The target is an acetyltransferase from Mycetocola reblochoni.

Target sequence: MSIDTVRPVSERDFFLWYPLFSRHAGGTDEAPVSDRIAVQLWQWLTTDAEAIQGRLLLGEDGDVRAVAHVRSVPVTTTATRSLVIDDLFAADPSDTAATIALFDAVTTEARDGGYTTVRWQDDVAELGDAGELVEDLWRELPL

Starting minibinder sequence: GRRRRRRREELDFAAAAARGNEEAWELWRALLEVFRALIDPDSDDEEFERAVERLERRMRRAKDPDGPFVRRLRRMLRNFREEWRRR

Structure prediction before any mutation:
Amino acid sequence: MSIDTVRPVSERDFFLWYPLFSRHAGGTDEAPVSDRIAVQLWQWLTTDAEAIQGRLLLGEDGDVRAVAHVRSVPVTTTATRSLVIDDLFAADPSDTAATIALFDAVTTEARDGGYTTVRWQDDVAELGDAGELVEDLWRELPL
Amino acid sequence: GRRRRRRREELDFAAAAARGNEEAWELWRALLEVFRALIDPDSDDEEFERAVERLERRMRRAKDPDGPFVRRLRRMLRNFREEWRRR
């Protein structure tokens, strides 16, 4: 019911977003996420919507309650679009309602936009066993 | 300790941004110009240093040049200059 407080990130949100992202990315007070990583991701989020997009769930006082980073990915063998959630996290890790609310908003947006699936790594405890586990095998060649 | 100091600096950052002043936005935009020069493989020393000079001039003229917002930008700039030297 509060999904109307979800909006895309904007250029002026960096300082509200950064502490949350740093903690999510494994940063600590002693070793936060590097400035290079945070600013690069921010450049993509604010200037290159085809690469990656950000969504914020805002609370009643305008504070950020949750963050999602999503990508639109074509599925070549079916000519459909999947929305990939790269990150989904709440400002307060115990705020499971915020995580679920943002997931629901993102999923609704994807459905309305004609996406056929939403995908995420099976490491979002708040979502439990939602969806179907899909196992993909990838090889990686370091360059 | 160090944990308390870093948390206070982050909160001060958010407080400065929440004030919504045009100076903070222009300082941030100037920092982004330095970053864009850093990541562009075709940038040369003149292009990078010109972006740095624009940011440094704005930081010196800031209303609170020793405040937490400008200190954070200065730390970011130092890191970006170090990366440039390693290119």
């Amino acid at each position: 019911m509060s999904i109307d407080t979800v909006r895309p990130v904007s250029e002026r949100d960096f300082f509200l977003w950064y502490p949350l992202f740093s903690r999510h990315a494994g940063g600590t007070d002693e070793a936060p996420v590097s400035d290079r990583i945070a600013v690069q991701l921010w450049q993509w989020l604010t200037t290159d919507a085809e690469a990656i997009q950000g969504r914020l769930l805002l609370g009643e006082d305008g504070d950020v309650r949750a963050v999602a980073h999503v990508r639109s990915v074509p599925v070549t063998t079916t000519a459909t679009r999947s929305l990939v959630i790269d990150d989904l996290f709440a400002a307060d890790p115990s705020d499971t309602a915020a995580t679920i609310a943002l997931f629901d908003a993102v999923t609704t947006e994807a459905r309305d936009g004609g996406y056929t699936t939403v995908r995420w790594q099976d490491d979002v405890a708040e979502l439990g066993d939602a969806g179907e586990l899909v196992e993909d095998l990838w090889r990686e060649l370091p360059l | 300790g160090r944990r308390r100091r870093r948390r206070r600096e982050e909160l001060d950052f958010a407080a400065a941004a929440a004030r919504g002043n045009e100076e903070a936005w222009e300082l941030w935009r100037a920092l982004l110009e330095v970053f864009r020069a850093l990541i562009d493989p075709d940038s040369d020393d003149e292009e990078f240093e010109r972006a740095v000079e624009r940011l440094e001039r704005r930081m010196r003229r800031a209303k609170d040049p020793d405040g937490p917002f400008v200190r954070r930008l200065r730390r970011m700039l130092r890191n970006f200059r170090e990366e440039w030297r390693r290119r």

All structures and binding outcomes here are computed predictions, untested by experiment.

## Variant 1: E10I and W25L

Problem: The starting design is our template. Its Glu10 has no steady target contact, while Trp25 packs against the target's Glu11 and Arg12. True or false: E10I with W25L would favor binding.

Solution: False; the pair is predicted to disfavor binding. No reliable pose emerges, and we cannot separate the two changes here.

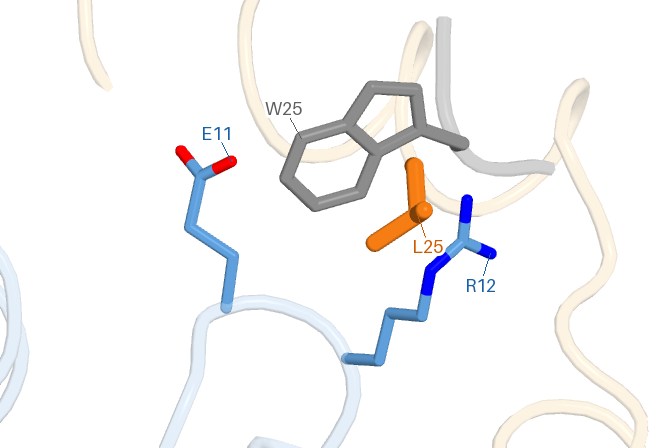
W25L beside target Glu11 and Arg12, with the old side chain gray, the new one orange and target residues blue. Throughout, dashed lines are the polar contacts of just the one model drawn; the discussion ignores those that don't recur across predictions.

## Variant 2: W25L

Problem: What happens to binding if we go with W25L alone, replacing the ring against target Glu11 and Arg12?

Solution: Predicted binding gets weaker, again with an uncertain pose. Leucine probably covers those long side chains less well than tryptophan's broad ring.

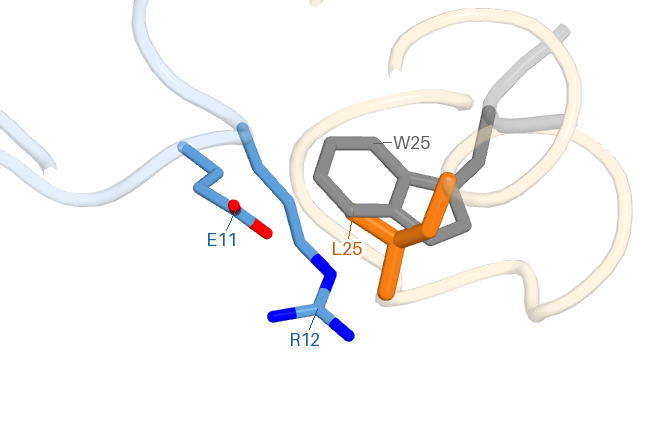
W25L beside target Glu11 and Arg12.

## Variant 3: R6E

Problem: Binder Arg6 only grazes target Asp29. Does R6E improve complementarity?

Solution: No, predicted binding is essentially unchanged. Glu6 makes no lasting contact, so the reversed charge probably sits too far away to matter.

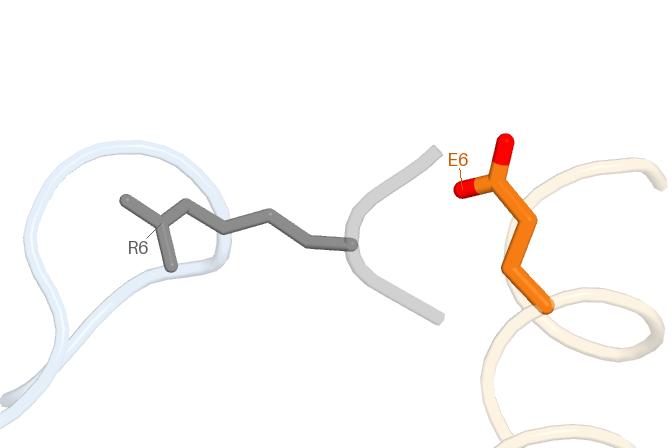
R6E, with the old binder overlaid on the new pose and no target residue nearby.

## Variant 4: R3A

Problem: Binder Arg3 forms a salt bridge with target Glu30. Classify the effect of R3A on binding as increased, decreased or unchanged.

Solution: Unchanged, by prediction. The bridge goes and the pose shifts, taking binder Phe13 off target Phe15. Binder Arg8 and Arg19 reach target Asp29 and Leu16, respectively, which may compensate.

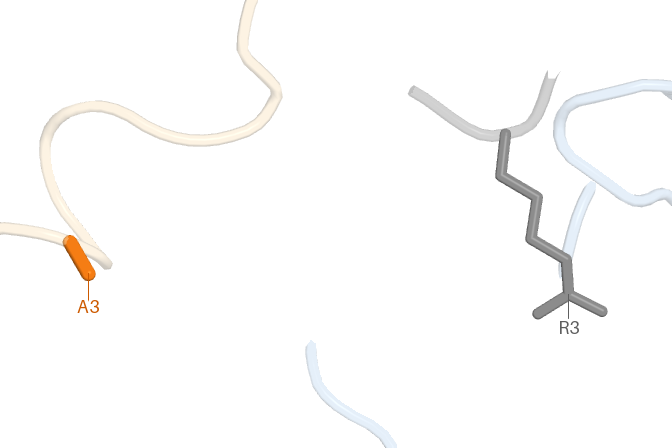
R3A, with the old binder overlaid on the new pose and no target residue nearby.

## Variant 5: F13L and E83Q

Problem: Binder Phe13 rests on target Phe15, and binder Glu83 packs and forms a salt bridge with target Arg36. Is binding worse or better with F13L and E83Q?

Solution: Much worse in the prediction, with no dependable pose. Losing the ring, the charge or both could be responsible.

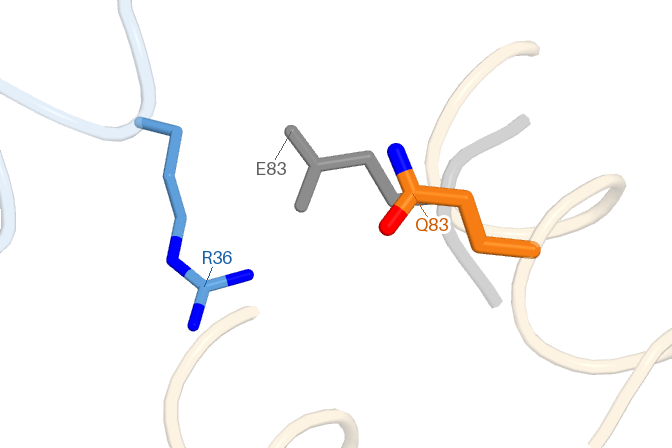
E83Q beside target Arg36, with the variant overlaid on the template's pose.

## Variant 6: M76I

Problem: Binder Met76 lies against target Phe14 and Asp35. True or false: M76I would favor binding.

Solution: False; it is expected to disfavor binding, and the pose becomes uncertain. Isoleucine branches near the backbone and may lack methionine's flexible reach.

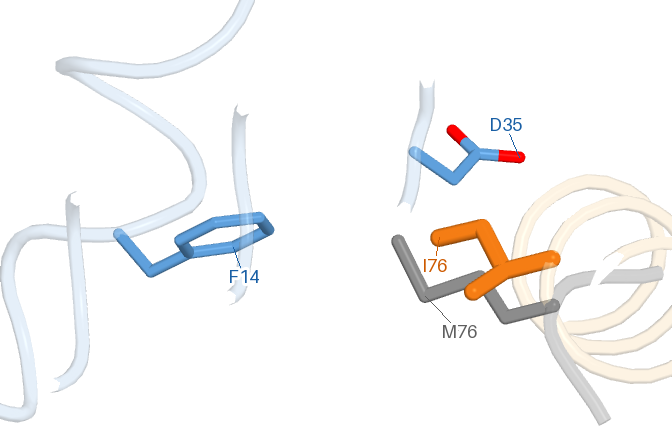
M76I beside target Phe14 and Asp35.

## Variant 7: R2G

Problem: Binder Arg2 has no consistent target contact. What happens to binding if we go with R2G?

Solution: Nothing really; the prediction is roughly unchanged. Gly2 also stays clear, as suits a position outside the interface. Binder Phe13 leaves target Phe15 without evident cost.

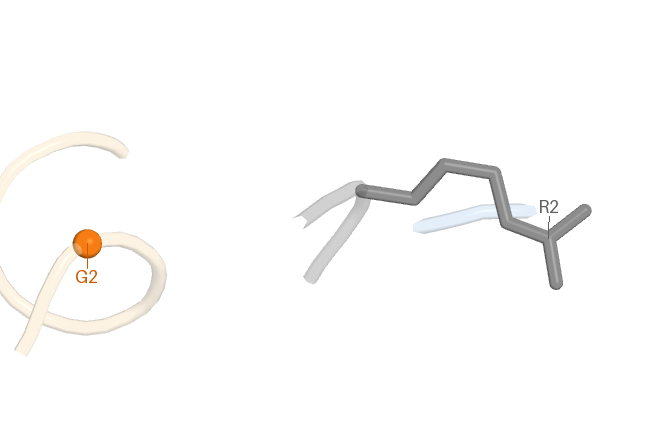
R2G, with the old binder overlaid on the new pose and no target residue nearby.

## Variant 8: R7K

Problem: Binder Arg7 forms a salt bridge with target Asp29. Does R7K improve complementarity?

Solution: No, modelled binding stays about the same. Lys7 keeps the charge but loses the bridge, suggesting that this pairing contributes little.

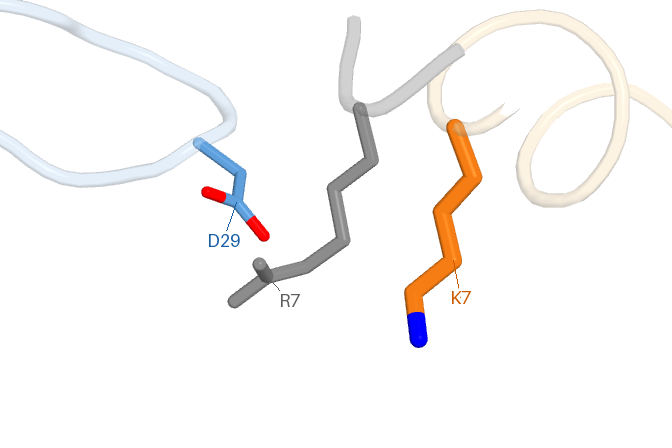
R7K beside target Asp29.

## Variant 9: R2K and A14E

Problem: Binder Arg2 has no steady contact, and binder Ala14 brushes target Phe15 and Leu16. Classify the effect of R2K with A14E as increased, decreased or unchanged binding.

Solution: Predicted binding is unchanged. Lys2 remains free, Glu14 just skims target Phe15, and binder Phe13 loses its packing there. Both changed positions seem peripheral in this pose.

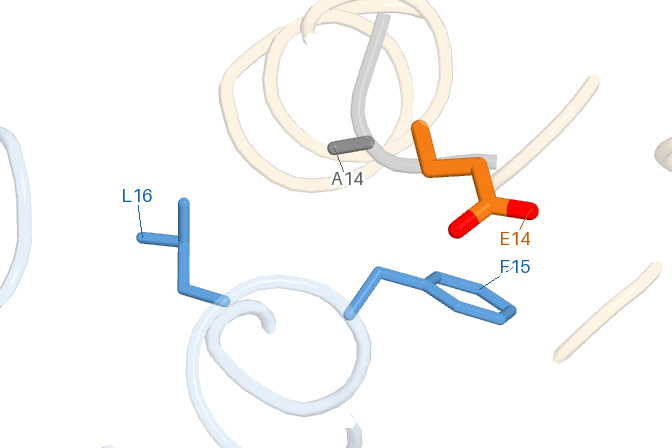
A14E beside target Phe15 and Leu16.

## Variant 10: F13K

Problem: Binder Phe13 packs against target Phe15. Is binding worse or better with F13K?

Solution: Neither; the prediction is about level. Lys13 finds no steady partner, but the pose shifts. Binder Ala15 and Arg72 now meet target Phe15, and binder Arg4 meets target Asp29, perhaps making up for the ring.

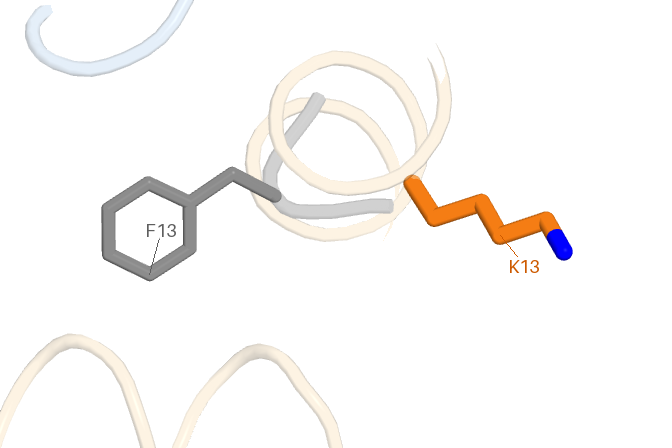
F13K, with the old binder overlaid on the new pose and no target residue nearby.

## Variant 11: A17G and A18Q

Problem: Binder Ala17 packs on target Phe15, while binder Ala18 has no steady contact. True or false: A17G with A18Q would favor binding.

Solution: True, and the predicted gain is large. This variant becomes the template.

Gly17 barely meets target Phe15, but Gln18 hydrogen-bonds to that residue's backbone and packs against both it and Leu16. Binder Glu10 gains a hydrogen bond to target Ser22, and binder Ala14 settles on target Pro19, although binder Met76 leaves target Phe14. Glycine may make room while glutamine adds reach, seating the first helix better, but neither change is tested alone.

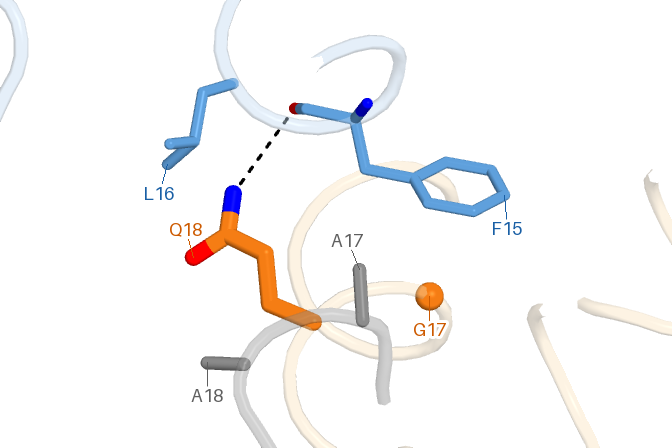
A18Q and A17G beside target Phe15 and Leu16.

## Variant 12: W25V

Problem: The new template's Trp25 still lies against target Glu11 and Arg12. What happens to binding if we go with W25V?

Solution: Predicted binding gets much weaker, and no trustworthy pose remains. Valine is smaller than leucine and less suited to a helix, so it probably replaces the ring poorly.

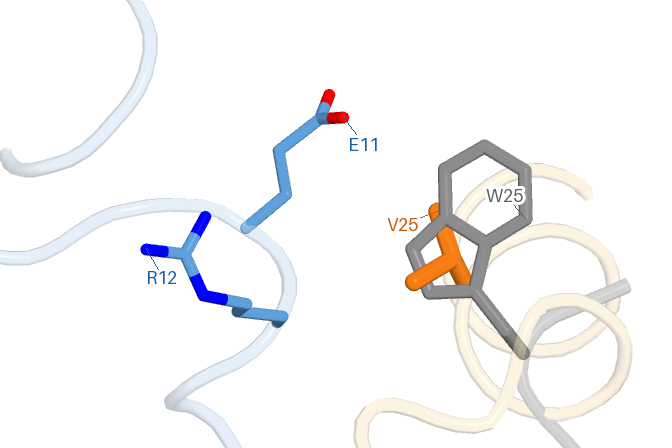
W25V beside target Glu11 and Arg12.

## Variant 13: R3A

Problem: In this template, Arg3 packs against target Glu30 and forms a salt bridge with it. Does R3A improve complementarity?

Solution: Yes, predicted binding improves, and this becomes the template. Ala3 has no steady contact, while binder Glu10 gains a hydrogen bond to target Tyr18. Releasing the bridge may let the helix settle. The same change was neutral earlier, so its value appears to depend on context.

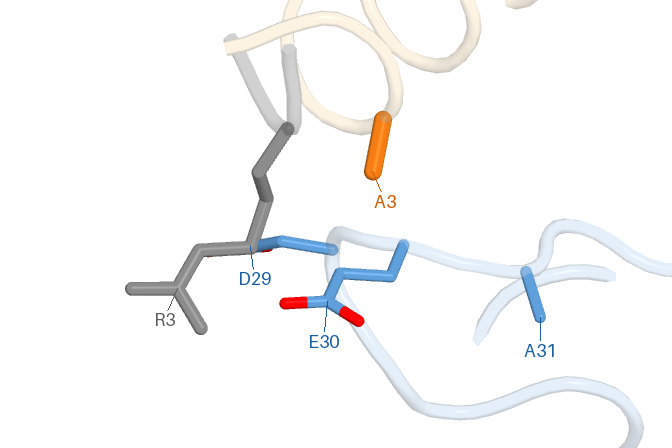
R3A near target Asp29, Glu30 and Ala31, with the old binder overlaid on the new pose.

## Variant 14: N79E

Problem: Binder Asn79, initially hydrogen-bonded to target Asp35, now has no steady contact. Classify the effect of N79E on binding as increased, decreased or unchanged.

Solution: Increased, by prediction, so we carry it into the template. Glu79 sits near target Asp35, where like charges should repel, and distant binder Arg7 gains packing on target Arg23. The local contacts do not explain the gain.

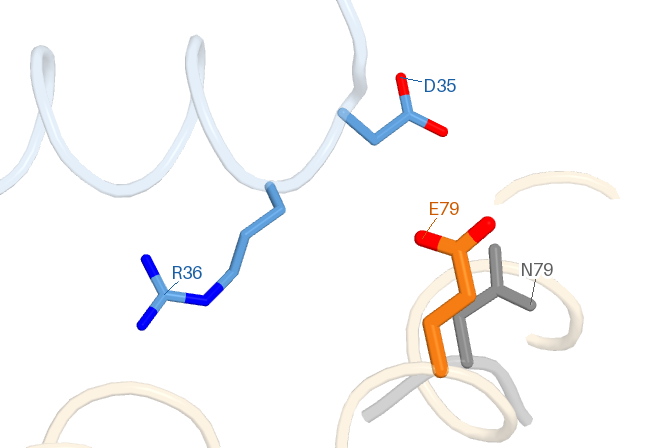
N79E beside target Asp35 and Arg36.

## Variant 15: R7G and F13Y

Problem: Binder Arg7 now hydrogen-bonds to the target's Ser22 and Pro19 backbone and packs on its Arg23. Binder Phe13 touches target Phe15 and Tyr18. Is binding worse or better with R7G and F13Y?

Solution: Far worse, as modelled. Tyr13 keeps the aromatic contacts, but Gly7 holds nothing and the pose shifts. Binder Glu10 trades target Tyr18 and Ser22 for Pro19, which binder Ala14 leaves. Losing arginine's contacts and loosening the helix with glycine is a plausible cause, though the changes are not separated.

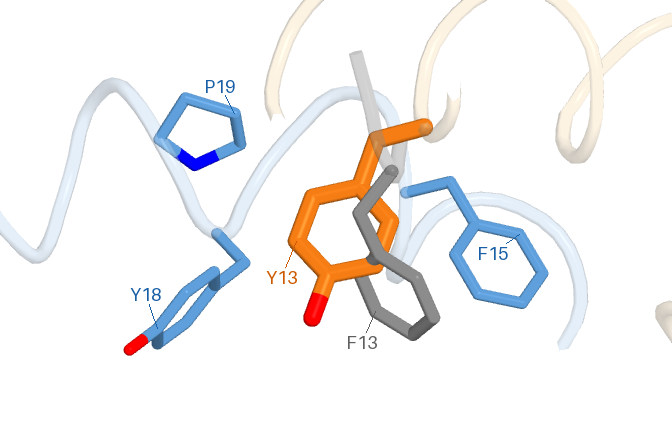
F13Y beside target Phe15, Tyr18 and Pro19, with the old binder overlaid on the new pose.

## Variant 16: E10I

Problem: Binder Glu10 packs on target Tyr18 and hydrogen-bonds to target Ser22. True or false: E10I would favor binding.

Solution: False; predicted binding is largely unaffected. Ile10 packs against target Tyr18, Pro19 and Ser22, so nonpolar contact seems to offset the lost hydrogen bond.

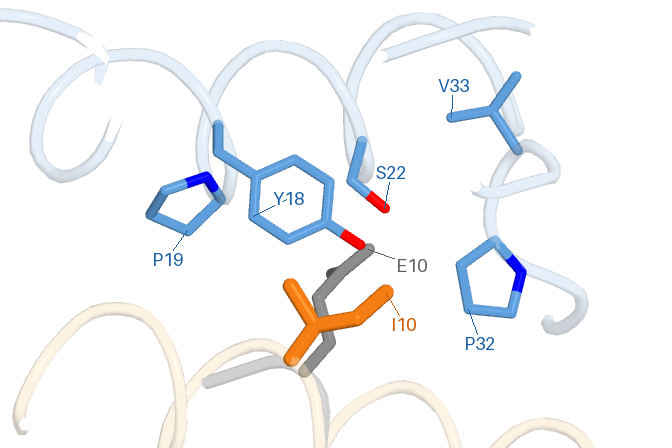
E10I near target Tyr18, Pro19, Ser22, Pro32 and Val33.

## Variant 17: Q18H

Problem: Binder Gln18 touches target Phe15 and Leu16 and hydrogen-bonds to the Phe15 backbone. What happens to binding if we go with Q18H?

Solution: Very little, in the prediction. His18 keeps only the Leu16 packing, suggesting that the backbone hydrogen bond is dispensable.

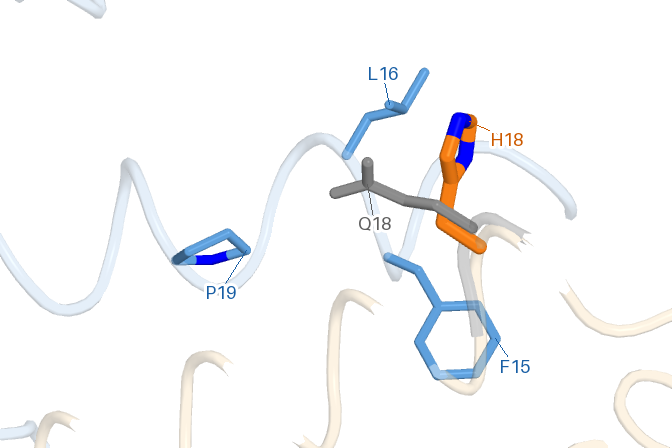
Q18H near target Phe15, Leu16 and Pro19.

## Variant 18: W25L

Problem: Binder Trp25 continues to cover target Glu11 and Arg12. Does W25L improve complementarity in the present template?

Solution: No, predicted binding worsens. Leu25 reaches only target Arg12, and binder Arg6 leaves target Pro32. Binder Trp28 gains target Trp42, and binder Arg29 forms a salt bridge with target Glu11, but these apparently cannot replace the broad ring.

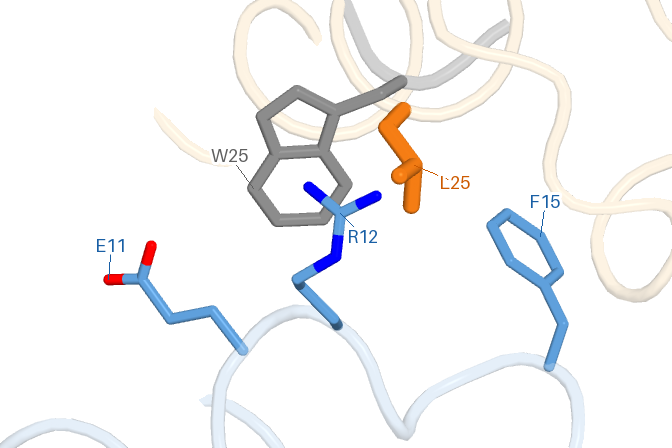
W25L near target Glu11, Arg12 and Phe15.

## Variant 19: W25L and W28F

Problem: Binder Trp25 lies on target Glu11 and Arg12, and binder Trp28 on target Phe14 and Phe15. Classify the effect of W25L with W28F as increased, decreased or unchanged binding.

Solution: Sharply decreased, by prediction. Leu25 touches target Arg12 and Phe15, while Phe28 meets target Phe14, Phe15 and Trp42. Despite new contacts elsewhere, binder Arg7, Glu10 and Ala14 lose their holds on target Arg23, Ser22 and Pro19, respectively. The loss exceeds that of W25L alone, suggesting that shrinking the second ring further unseats the binder.

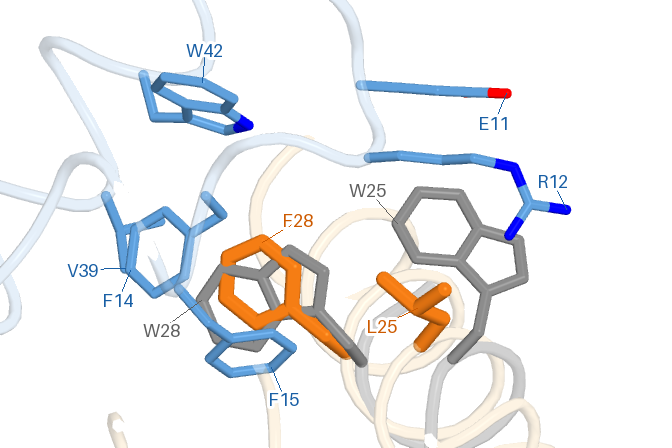
W28F and W25L near target Glu11, Arg12, Phe14, Phe15, Val39 and Trp42.

## What the target wants

The best design is variant 14, carrying R3A, A17G, A18Q and N79E. Its interface is modelled with confidence, and its predicted binding is far better than the start's.

Final sequence: GRARRRRREELDFAAAGQRGNEEAWELWRALLEVFRALIDPDSDDEEFERAVERLERRMRRAKDPDGPFVRRLRRMLREFREEWRRR

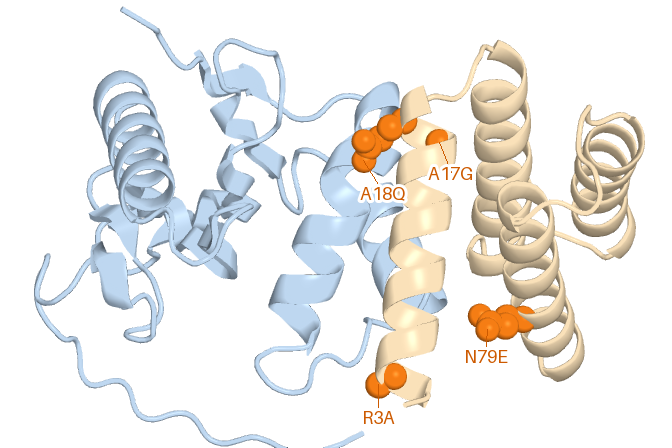
The final complex, with the target pale blue, the binder pale orange and changed side chains as orange spheres.

The predictions favor large aromatic side chains on the binder's second helix: Trp25 over target Glu11 and Arg12, and probably Trp28 over target Phe14 and Phe15. On the fourth helix, they prefer methionine to isoleucine at 76, and glutamate to asparagine at 79 despite the nearby target Asp35. Binder Phe35, Phe69 and Phe80 also pack against the target, but are never varied.

Along the first helix, they favor Ala3 with the Gly17 and Gln18 pair, and Arg7 reaching target Pro19, Ser22 and Arg23. Position 10 accepts glutamate or isoleucine, and position 18 glutamine or histidine.

They argue against smaller side chains at 25, especially alongside a smaller ring at 28, and against pairing R7G with F13Y or F13L with E83Q. Salt bridges to the target's Asp29 and Glu30 loop appear expendable, while close packing along its helix from Glu11 to Arg23 seems to matter more.